Student: The target is the putative P27 family phage terminase small subunit from Bacillales: MAHEYKPKNIRKKAAKDVFYTLANELEKVNKLNDKTYLIINNFALLEQIKLDLIDDIRARGVVELFKNGSQEMMRDNKSVDKVMNTIERQRRLLAELRLTPASEREIVGMVATVEESDEFEKY

The starting nanobody, numbered sequentially like the target, is: QVQLQESGGGLVQAGGSLRLSCTTSGFTSSIFEMSWFRQAPGEEREFVGAIIPIIDLTDYADSVKGRFTISRDNAKNTFYLQMNSLKTEDTAVYYCAAKVRSGRYPDGSEYYWGQGTQVTVSS

This is the structural model for those sequences.
């Protein structure tokens, strides 16, 4: 039941939970090994980074005033772009694991994502 | 050809409401951030608000927070700015902007702008 594999360089609880869920799903099918450990640890680290980036966006907004001497201009908060990059990198890592559809849905439900609003959005 | 088209601008009395629309077409990549900006004559363009649906994030300028709401209708490829409790200082040309992932550069994105719609708030 206990893994010998543990999260490395991951401090946030939400990111650790993703790591352990991935490890458990891989262990069920005898796919937890050194190679898949690196993949799930990178996935969980990206989750931690994504959460930090979302915190930055909530604190600073999607645009910011940039001052350089007497000049003042609007520029993008680059954390927005970086969040989109972490989502894509996580998708690729998840695909490499070749989890069952049920396992994949569980992981997708744990990561920082958005449920659809029913008021003005339909997909 | 990528297009954004604003509509719904006009003359409204202070205290009134107005809903702006931004209809999008020709995008080959998903829009991950939609935003509204405004510009009064002789002023720099000012951020109004933005939505990043995939992380359930909205951000509004302090001057409009609580009065303006951004929403979208994906079935119509349309984003909205609901403006309530309008003030004379809200008078401006309003622009929608869409941000998509660039296909040319890693971590890159591109902004596309509409041509603007005039909102005039009279006392």

Every structure and binding verdict here is a prediction drawn from a modeled interface, not a measurement.

What are A to V at position 50 and D to G at 107 likely to do to binding?

Tutor: Likely diminish it. V50 still meets target V62, but G107 in CDR3 gives up the hydrogen bond to target N85. The binder shifts, and its D59 loses target G61 and V62. Either change could be responsible. The start remains our template, the best design so far.

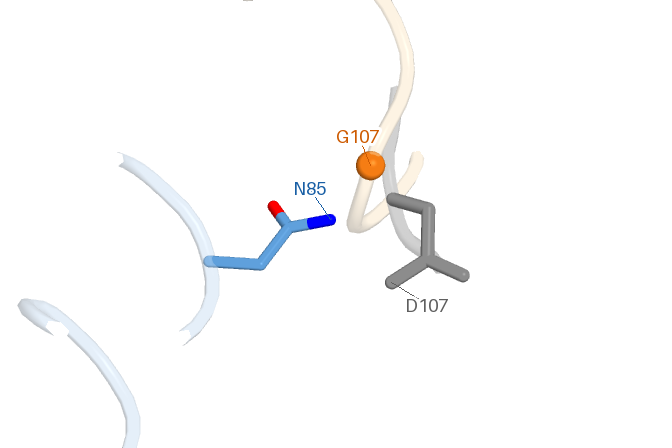
D to G at position 107 beside target N85, with the old side chain gray, the new orange and the target blue. The close-ups each come from a single predicted structure, whose polar contacts are dashed; some don't hold up in repeat predictions, and the text doesn't count them.

Student: Tell me if I to V at position 54, D to N at 59 and S to F at 109 compromise binding.

Tutor: Yes, predicted binding is compromised. In CDR2, V54 and N59 preserve most contacts. In CDR3, F109 rests against target D81 and M84 but cannot supply serine's hydrogen bond to D81, which may contribute.

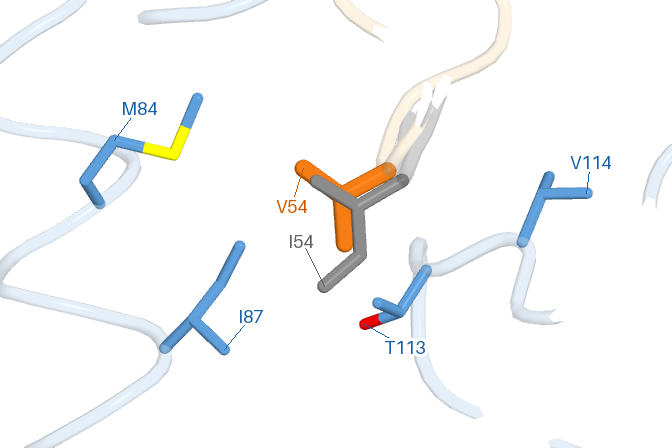
I to V at position 54, with target M84, I87, T113 and V114.

Student: Do I to Y at position 52, K to S at 99 and D to T at 107 disrupt association with the target?

Tutor: Yes, predicted association is severely disrupted, and no reliable pose emerges. In the template, I52 touches target V62 and V80, while K99 forms salt bridges with target D76 and D81. Crowding those valines or losing the charge could hurt.

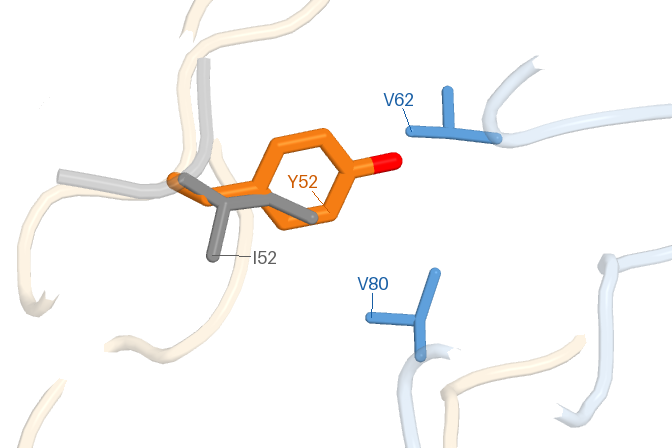
I to Y at position 52, laid onto the template's pose near target V62 and V80.

Student: What are F to Y at position 32, D to Y at 56 and L to G at 57 likely to do?

Tutor: Likely diminish binding sharply. The template's F32 lies against target V80 and M84, its D56 against V114, and its L57 against I57 and R58. Glycine would forfeit leucine's packing, but the new arrangement is too uncertain to assign blame.

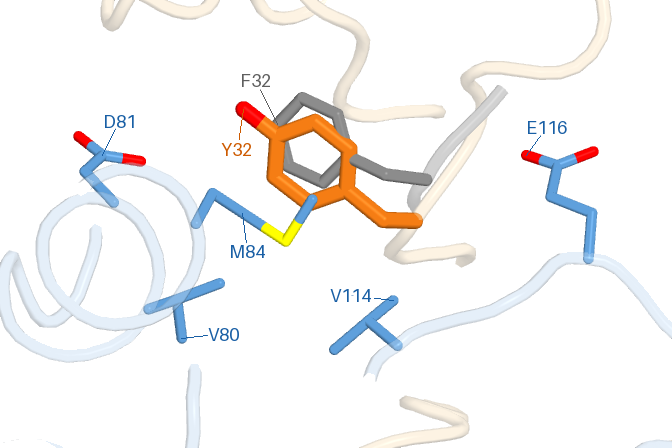
F to Y at position 32, with target V80, D81 and M84.

Student: Tell me if F to K at position 32 and L to I at 57 compromise binding.

Tutor: Yes, modeled binding suffers greatly. K32 in CDR1 gains a salt bridge to target D81 but leaves V80, while binder I57 moves to target I54. Binder S109 also loses its bond to D81. The new charge pair apparently cannot repay those losses.

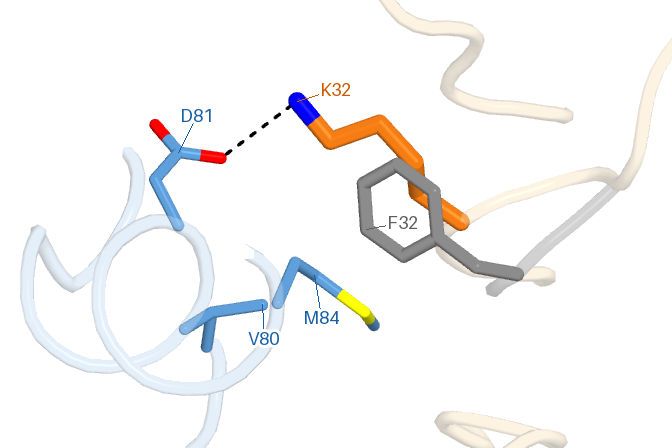
F to K at position 32, with target V80, D81 and M84.

Student: Do D to G at position 56 and K to L at 99 disrupt association?

Tutor: Yes, badly, in the prediction, and the binder's placement is uncertain. Leucine cannot replace lysine's salt bridges to target D76 and D81, though glycine also removes the side chain that touches target V114.

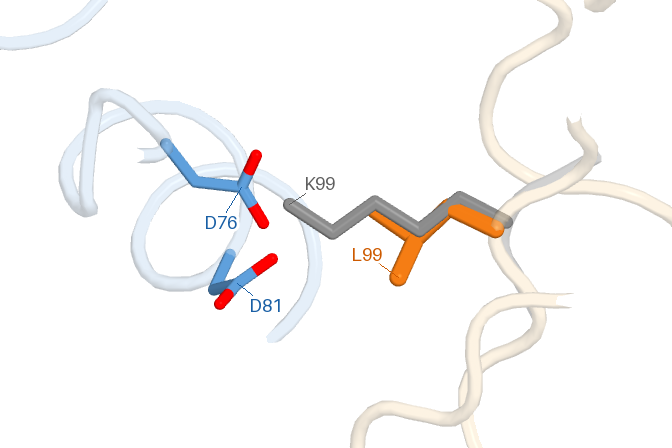
K to L at position 99, laid onto the template's pose near target D76 and D81.

Student: What are F to Y at position 32, E to A at 33 and D to G at 107 likely to do?

Tutor: Likely almost nothing. Y32 keeps target M84 but loses V80, and G107 reaches target N85 through its backbone. Binder E33 only grazes target V62 and V80, so alanine probably sacrifices little. The template stays.

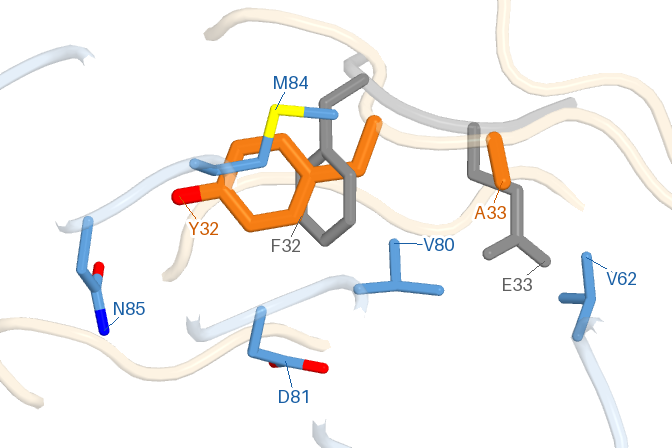
F to Y at position 32 and E to A at 33, with target V62, V80 and M84.

Student: Tell me if L to Y at position 57 and S to W at 109 compromise binding.

Tutor: Yes, predicted binding falls steeply, with no dependable pose to inspect. Tryptophan may be too bulky where serine bonds to target D81, but this step also replaces the leucine resting on target I57 and R58.

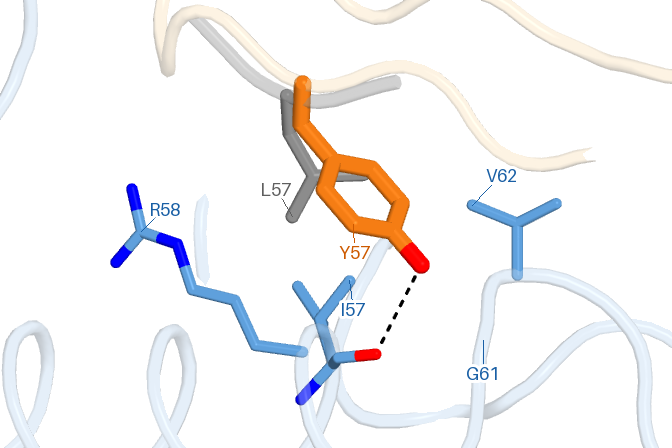
L to Y at position 57, with target I57, R58, G61 and V62.

Student: Does L to Y at position 57 disrupt association when paired with D to P at 107?

Tutor: No, modeled association is about the same, and the template stands. Y57 spreads over target I57, R58, G61 and V62 and bonds to the backbone of that I57. P107 trades a hydrogen bond for packing against target N85 and E88. This casts suspicion on tryptophan in the previous step, unless proline compensates here.

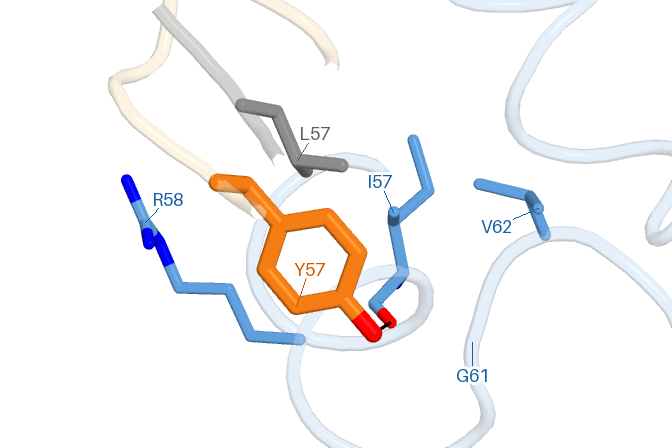
L to Y at position 57, beside target I57, R58, G61 and V62.

Student: What are I to Y at position 55 and L to I at 57 likely to do?

Tutor: Likely enhance binding, and both enter the template. Y55 keeps target I54, adds V83 and makes a backbone hydrogen bond to R58. Binder I57 retains leucine's partners. A better fit of CDR2 against the helices may outweigh losses elsewhere, including binder D107's bond to target N85.

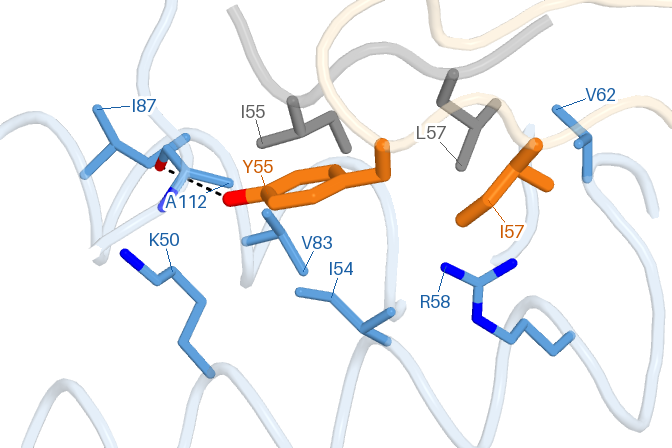
I to Y at position 55 and L to I at 57, with target I54, R58 and V83.

Student: Tell me if E to N at position 33, K to H at 99 and R to A at 104 compromise binding.

Tutor: Yes, expected binding is far weaker, without a trustworthy pose. Mostly neutral histidine probably cannot sustain the salt bridges to target D76 and D81. But the template's R104 also bonds to D76's backbone, and its E33 touches target V62, so the causes are entangled.

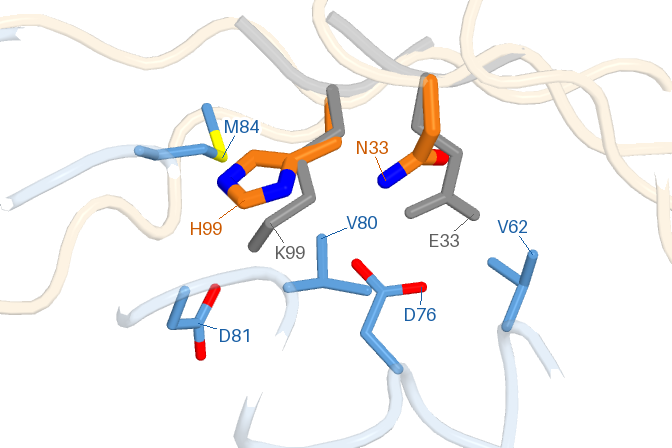
K to H at position 99 and E to N at 33, laid onto the template's pose near target V62, D76 and D81.

Student: Do E to Q at position 110 and Y to S at 111 disrupt association?

Tutor: No, association is predicted to improve, and both join the template. Neither new residue holds the target steadily, and Y111's bond to target D76 disappears. The benefit may be indirect: as the binder shifts, its G103 bonds to target R92 and its S109 to target D81.

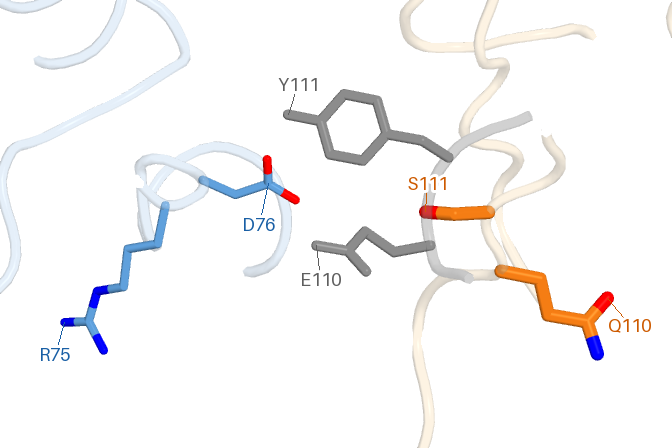
Y to S at position 111 and E to Q at 110, with target R75 and D76.

Student: What are A to M at position 50 and I to V at 52 likely to do?

Tutor: Likely diminish binding greatly. Both template residues sit against target V62. Methionine may crowd it while valine reaches less far, but no credible pose is available to check.

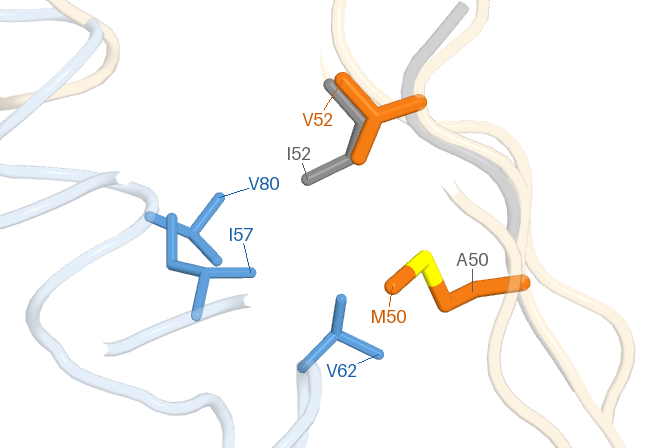
I to V at position 52 and A to M at 50, laid onto the template's pose near target I57, V62 and V80.

Student: Tell me if E to M at position 33, Y to I at 55 and Q to E at 110 compromise binding.

Tutor: They don't; they strengthen predicted binding, giving a new template. M33 touches target V80 as well as V62, and plausibly suits those valines better than charged glutamate. Binder I55 keeps target I54, V83 and the backbone bond to R58, so tyrosine seems dispensable. E110 makes no lasting contact.

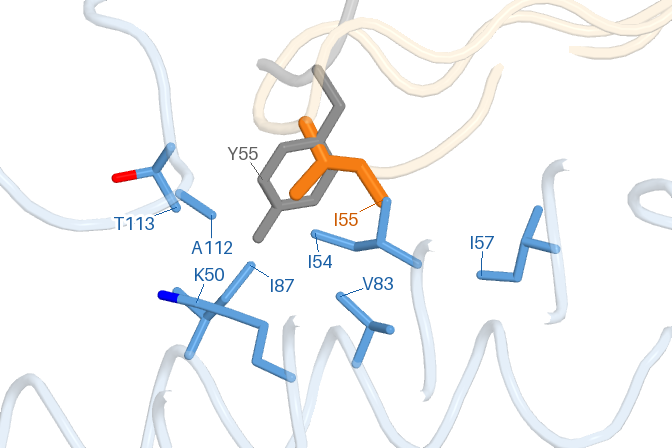
Y to I at position 55, with target I54, V83 and A112.

Student: Do A to Y at position 50, I to M at 52 and D to E at 59 disrupt association?

Tutor: Yes, computed association is much weaker. Y50 reaches target I57 and V62, and M52 keeps target V80. E59 gains a salt bridge to target R58 but abandons G61 and the bond to V62's backbone. The added bulk may displace the binder, whose I51 and P53 also lose target Y123.

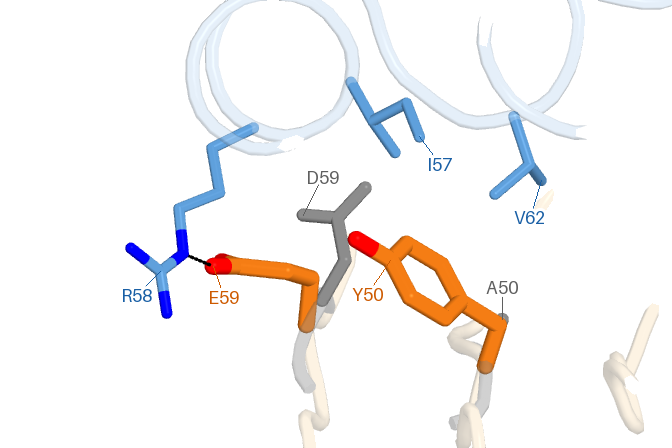
D to E at position 59 and A to Y at 50, with the template laid onto the new pose near target I57, R58 and V62.

Student: Which design ranks best overall?

Tutor: The current template, predicted to bind far better than the start, with a confidently modeled interface. It carries E to M at position 33, L to I at 57 and Y to S at 111: QVQLQESGGGLVQAGGSLRLSCTTSGFTSSIFMMSWFRQAPGEEREFVGAIIPIIDITDYADSVKGRFTISRDNAKNTFYLQMNSLKTEDTAVYYCAAKVRSGRYPDGSESYWGQGTQVTVSS

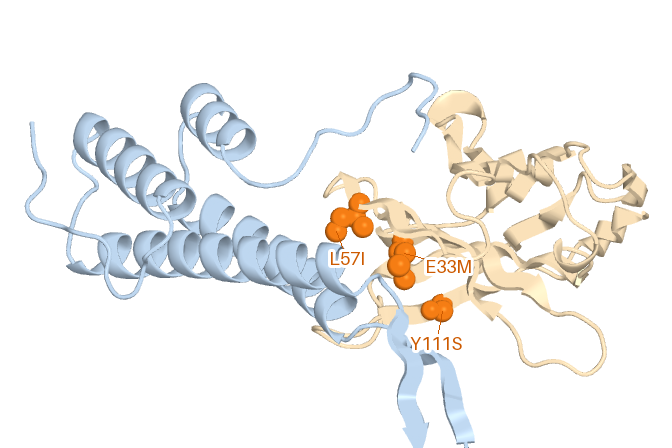
The final complex, target pale blue and binder pale orange, with side chains that differ from the start as orange spheres.

Student: What does this target want from a binder?

Tutor: The predictions favor hydrophobic side chains at binder positions 32, 33, 47, 52, 54, 55 and 57, covering target I54, I57, V62, V80, V83, M84 and I87. Around them, they favor positive K99 for target D76 and D81, small polar S109 for D81, and D59 for the backbone of target V62. The framework around binder R72 holds the target's tail, including F120 and Y123.

They disfavor removing the charge at binder position 99, enlarging 50, or placing an aromatic ring at 109, and a new salt bridge is no guarantee of improvement. Since every step combines changes, these preferences remain inferences.